# Nanobody design against a Caulobacterales DUF427 protein

The binder covers a patch of strands and adjoining loops on a DUF427 domain-containing protein from Caulobacterales, where aromatic rings and prolines lie among charged side chains. All structures and binding outcomes here come from prediction rather than measurement.

Target sequence: MTKPDPNHPITVAPATTRWRAVFGGHVIADSADALVLNEKAYPPVIYFPREDVEMVFLSRTDRRTHCPHKGDAAYYTIARDGRIAENAVWTYETPYDHVAPIAGRLAFYPDQVELHAVDDAAVNPHHRETDVDAIVQHTDAGDGRSQREHWPANVETPGLDGGGR

Starting binder, a 118-residue nanobody: QVQLVESGGGLVQAGGSLRLSCAASGSISRIYGMGWYRQAPGKERELVAAISIGSSSTYYADSVKGRFTISRDNAKNTVYLQMNSLKPEDTAVYYCAAYDPPTGDDYWGQGTQVTVSS

Numbering is sequential along each chain and follows no antibody scheme. Edits are always to the binder.

## Design 1: T103S/G104D

Both positions are in CDR3, where T103 rests on target T65 and G104 grazes target C67 and K70. The pair is predicted to make the binder bind worse than the starting design, which stays the best so far.

S103 still meets T65. D104 lies against target C67 and P68, but brings its negative charge near target E39. The pose shifts, and binder Y37 loses its hydrogen bond to the backbone of target A41. Charge repulsion is a plausible cause, although neither edit is tested alone.

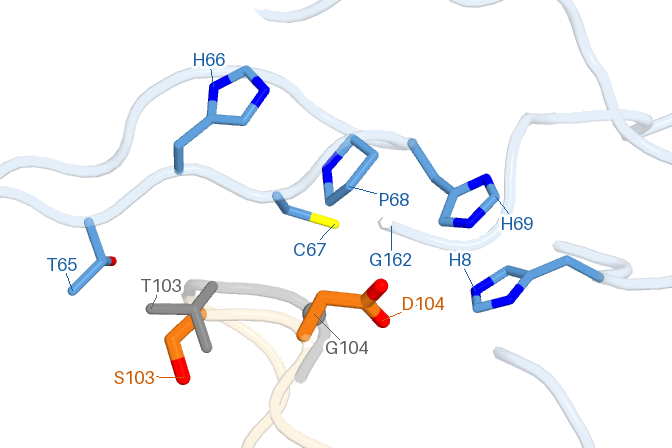
T103S/G104D beside target T65, H66, C67 and P68, with old side chains in gray, new ones in orange and target residues in blue. The close-ups each come from a single predicted structure, whose polar contacts are dashed; the discussion ignores those that don't recur across predictions.

## Design 2: Y32W/D106Y

Y32 in CDR1 sits against target V45, W90 and P110 and hydrogen-bonds to the backbone of target P44. D106 in CDR3 touches and hydrogen-bonds to target Y42. With these edits, the modelled binder holds the target less firmly, and both are dropped.

W32 spreads onto target P43, P44 and Y109, but neither new residue keeps its predecessor's hydrogen bond. The salt bridge from binder R30 to target D111 also breaks. The added ring surface apparently fails to repay the lost polar contacts.

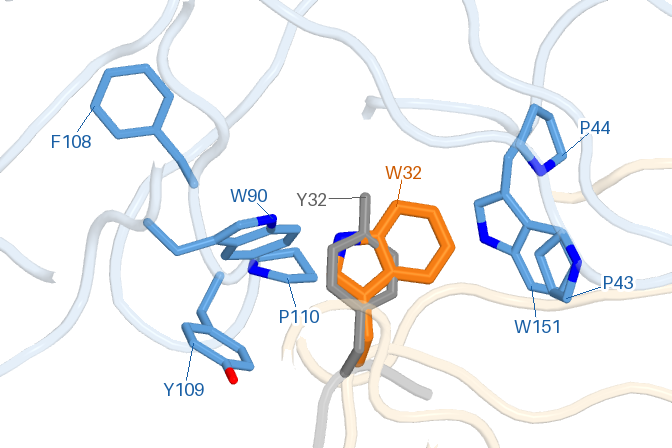
Y32W among target P43, P44, W90, Y109 and P110.

## Design 3: S55Q/T103S

S55 in CDR2 has no stable partner, while T103 lies on target T65. Predicted affinity stays about level with the best design so far, and the edits are not kept.

Q55 reaches target L115 and S103 remains on T65. The backbone of binder P102 gains a hydrogen bond to T65, while binder Y37 loses its bond to target A41. Gains and losses may cancel. Serine seems tolerable at 103, which casts more suspicion on G104D in design 1.

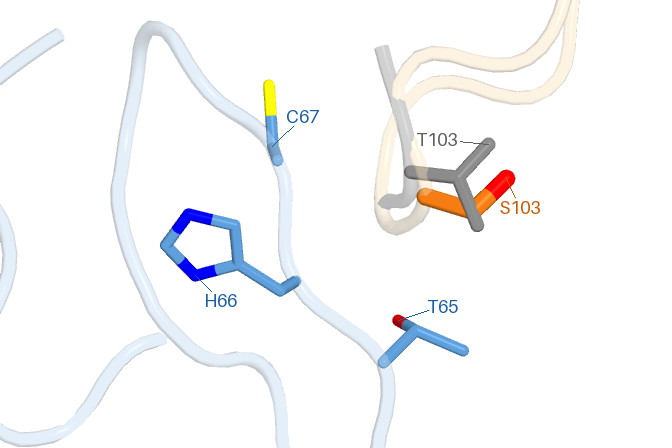
T103S next to target T65, H66 and C67.

## Design 4: G54N/P102I

G54 in CDR2 only brushes target P110 and D111. P102 in CDR3 nestles against target Y75, W90 and Y109, and its backbone hydrogen-bonds to target Y92. With these edits introduced, predicted affinity falls sharply, and both are discarded.

The binder cannot be placed reliably, so there are no new contacts to read. Proline fits well against aromatic faces and stiffens a loop, and isoleucine may disturb both roles. Losing the flexibility of glycine at 54 could also contribute.

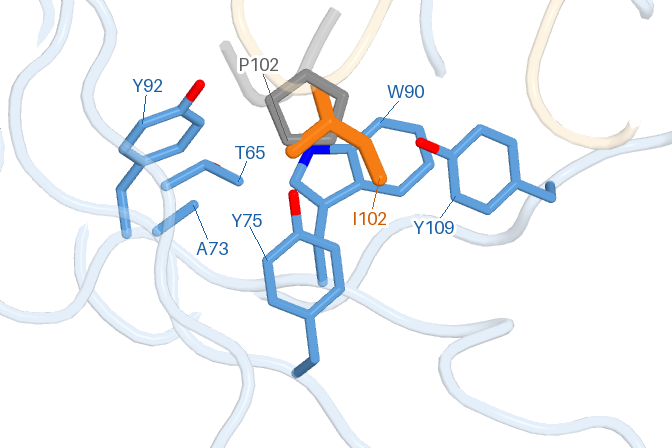
P102I with target Y75, W90, Y92 and Y109.

## Design 5: Y32L/T103S

Y32 spans target V45, W90 and P110 and bonds to the P44 backbone, and T103 touches target T65. Compared with the best design so far, this one is expected to bind worse and is set aside.

L32 meets only target P43 and P110, S103 drifts to glancing contact, and binder Y37 again loses its hydrogen bond. Since T103S is tolerated in design 3, leucine is the likelier cause: it is hydrophobic but lacks tyrosine's reach and hydroxyl.

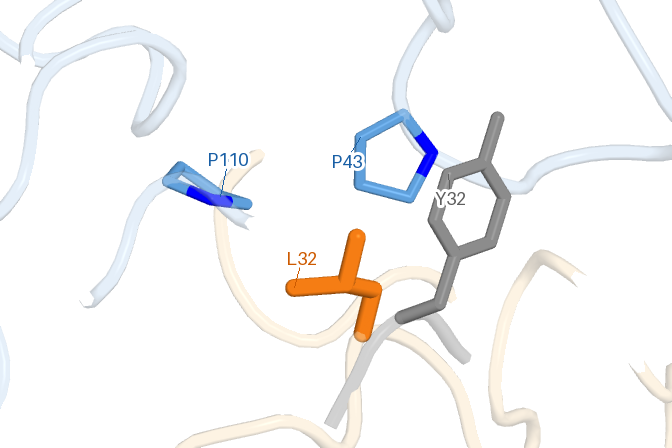
Y32L near target P43 and P110, with the old binder superimposed on the new pose.

## Design 6: A50I/Y59K

In CDR2, A50 just skims target W151 and Y59 makes no lasting contact. The edits make no appreciable difference to predicted binding and are not carried forward.

I50 settles on target P43, while K59 finds no partner. The added packing may be too modest to matter, or the lysine may offset it.

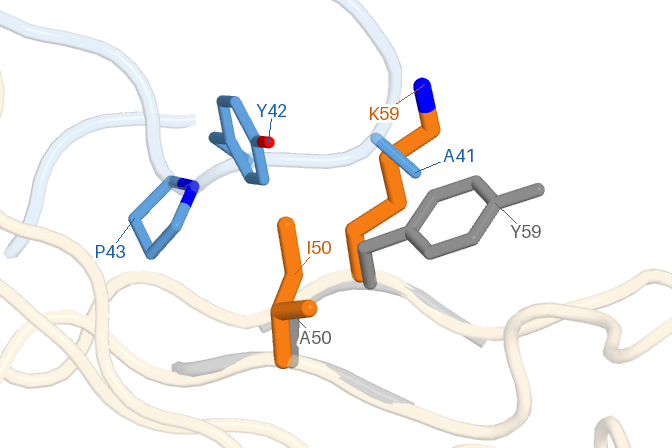
A50I/Y59K near target A41, Y42 and P43, with the old binder superimposed on the new pose.

## Design 7: G33F/S55G

Neither G33 in CDR1 nor S55 in CDR2 touches the target consistently. With this pair, the binder is predicted to hold the target more firmly, and it becomes the best design so far.

F33 lays its ring against target Y42 and P43, while G55 stays out of contact. As the pose adjusts, binder I53 meets target P110 and binder Y32 gives up its bond to P44. Filling empty space beside a tyrosine and a proline is the likely benefit, though G55 may help by loosening CDR2.

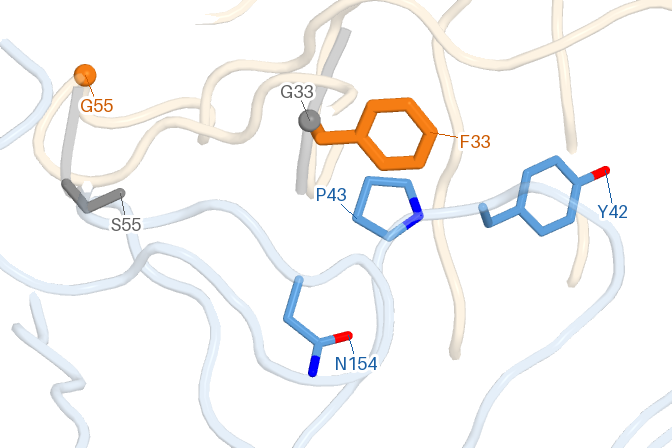
G33F/S55G with target Y42, P43 and N154.

## Design 8: P101T/T103M

P101 in CDR3 presses on target V45 and W90, with backbone hydrogen bonds to target K70 and Y92. T103 sits on target T65. Computed affinity drops far below that of the best design so far, so neither edit is kept.

T101 retains only the W90 contact, and M103 stays on T65. Binder Y99 loses its bond to K70, and binder S52 and I53 leave target P110. The proline probably holds the backbone in position for hydrogen bonding, although a cost from methionine cannot be excluded.

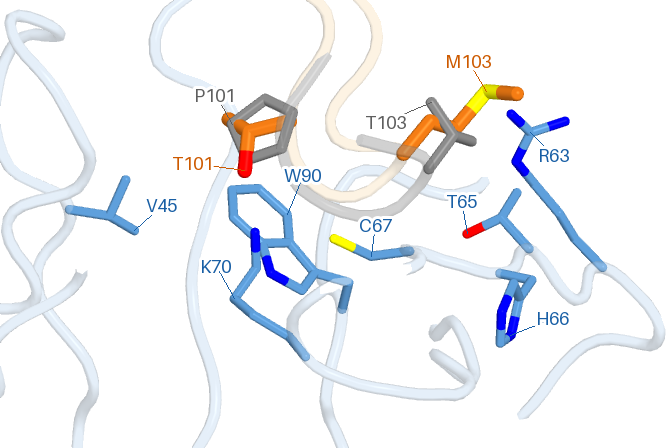
P101T/T103M among target V45, T65, K70 and W90.

## Design 9: F33A/T103F

F33 covers target Y42 and P43, and T103 contacts target T65. With these edits introduced, modelled affinity falls, so design 7 stands.

A33 touches P43 but cannot reach Y42, and F103 finds nothing beyond T65 despite its size. Binder Y32 regains its bond to P44, while binder Y99 loses its bond to K70. The result fits a useful ring at 33, but F103 may share the responsibility.

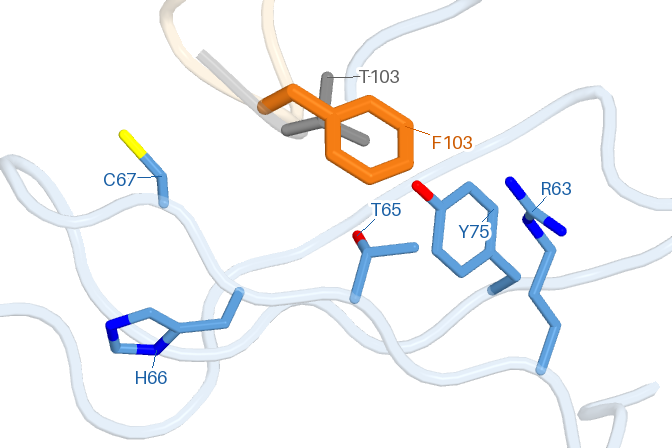
T103F beside target R63, T65 and Y75.

## Design 10: Y32N

In the best design so far, Y32 lies across target V45, W90 and P110. Against that design, Y32N is predicted to bind worse and is dropped.

N32 touches only P110. Binder R30 loses its salt bridge to target D111, and binder D100 no longer leans on target Y109. This single edit shows that the position matters, probably because a short amide leaves a hydrophobic hollow unfilled.

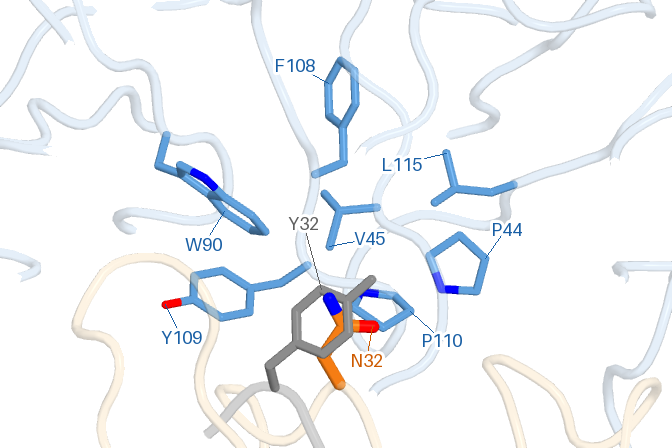
Y32N with target V45, W90, Y109 and P110.

## Design 11: G54H/Y99T

G54 passes lightly over target P110 and D111. Y99 in CDR3 hydrogen-bonds to target E39 and K70 and lies against E39 and Y42. The pair makes predicted binding worse and is not retained.

H54 contacts D111 and adds a backbone hydrogen bond to it, yet binder R30 loses its salt bridge there. T99 keeps only Y42, and binder F33 slips off that ring. Threonine seems too short to reach the charged pair, and histidine may unsettle the contacts around D111.

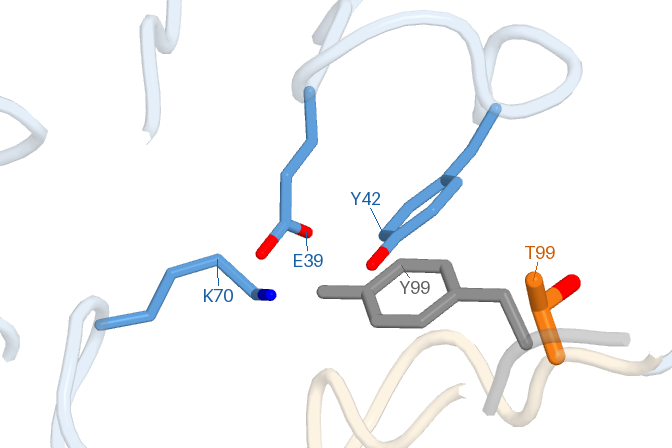
Y99T facing target E39, Y42 and K70.

## Design 12: Y99R

Y99 links the oppositely charged target residues E39 and K70 while resting on target Y42. With arginine in its place, the binder is expected to hold the target less firmly, and the tyrosine stays.

R99 forms a salt bridge with E39 and still touches Y42, but puts positive charge near K70. Binder F33 again leaves Y42. A neutral hydroxyl can both donate and accept hydrogen bonds, so tyrosine probably serves the pair better than a charge that attracts one and repels the other.

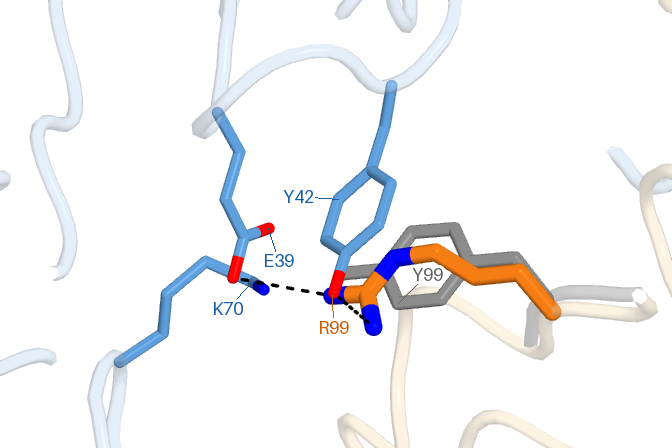
Y99R facing target E39, Y42 and K70.

## Design 13: Y32R/S57Q

Y32 rests on target V45, W90 and P110, and S57 in CDR2 grazes target L115. Predicted affinity is lower than for the best design so far, and both edits are dropped.

R32 turns to target Y109 and forms a salt bridge with D111, while Q57 meets P110. Binder R30 loses its own bridge to D111 and ends up near the like charge of target R63. One salt bridge thus replaces another, and leaving V45 and W90 is a likely cost.

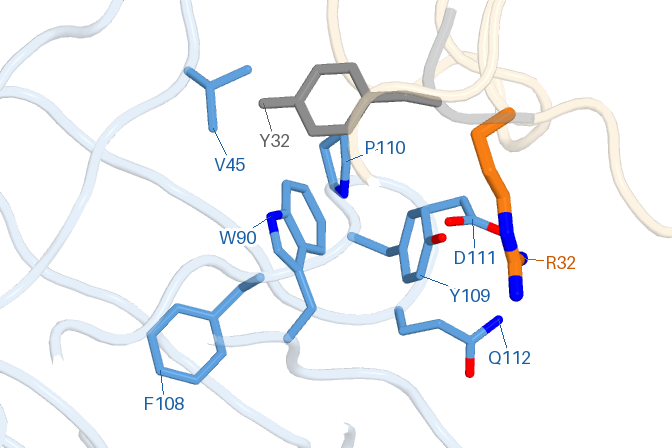
Y32R among target V45, W90, Y109, P110 and D111.

## Design 14: I53A

I53 in CDR2 leans on target P110 and D111. With alanine introduced, computed affinity rises, making this the best design so far.

A53 touches only D111, the pose shifts, and binder Y32 recovers its hydrogen bond to the P44 backbone. The contacts do not fully explain the gain. A smaller side chain may let the binder seat better, or avoid crowding a charged aspartate with a bulky nonpolar group.

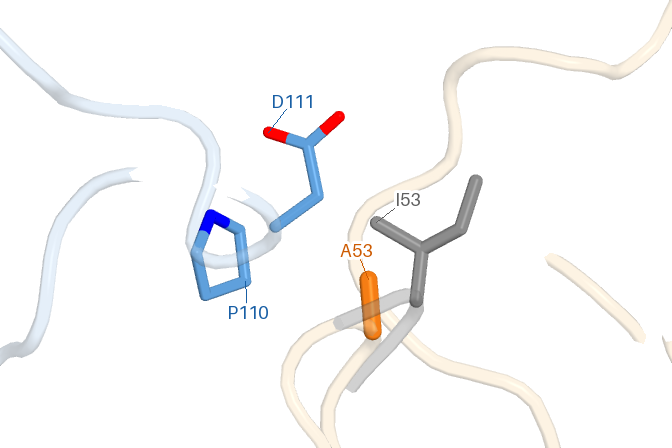
I53A beside target P110 and D111.

## Design 15: S52L/S56G

In CDR2, S52 touches target P110 and S56 only skirts target Q137. Compared with the best design so far, this pair is predicted to bind better, and both edits are kept.

L52 spans target P43 and P110, while G56 has no stable contact. Binder A50 now meets P43, and binder Y59 settles on P43 and P44. Leucine plausibly fills the nonpolar space between the prolines, though glycine may help the loop adjust.

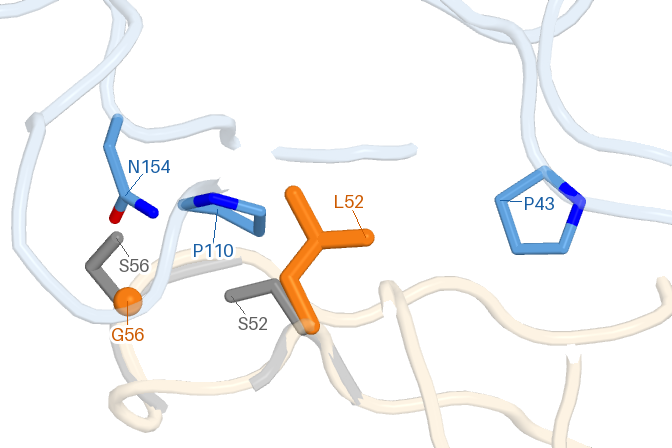
S52L/S56G near target P43, P110 and N154, with the old binder superimposed on the new pose.

## The resulting binder

The best design overall is design 15, carrying G33F/S52L/I53A/S55G/S56G. Its interface is modelled with confidence, and it is predicted to bind far better than the starting nanobody.

Final sequence: QVQLVESGGGLVQAGGSLRLSCAASGSISRIYFMGWYRQAPGKERELVAAILAGGGSTYYADSVKGRFTISRDNAKNTVYLQMNSLKPEDTAVYYCAAYDPPTGDDYWGQGTQVTVSS

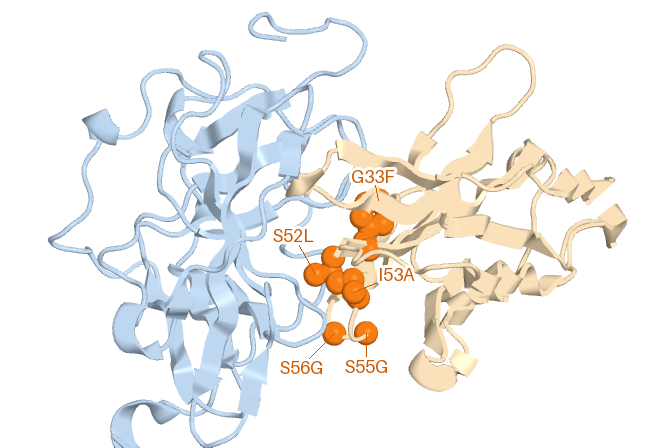
The final complex, with the target in pale blue, the binder in pale orange and side chains that differ from the start as orange spheres.

## What the target wants from a binder

The predictions favor keeping binder P101 and P102, whose rings fit against target V45, Y75, W90 and Y109 while their backbone bonds to target T65, K70 and Y92. They also favor tyrosine at binder 32, over target V45, W90 and P110, and at binder 99, between target E39 and K70. Polar support comes from binder R30, Y37, D100 and D106, paired with target D111, A41, Y109 and Y42 respectively.

The predicted gains cluster around target Y42, P43 and P110. They favor an aromatic ring at binder 33, a medium-sized hydrophobe at 52 and a small side chain at 53. Glycines at 55 and 56 accompany gains, but their own contribution is unknown.

The predictions argue against replacing either tyrosine, even to gain a salt bridge, or disturbing the proline pair. On evidence from paired edits only, they also discourage an acid at binder 104 near target E39, bulk at 103 and a side chain at 54.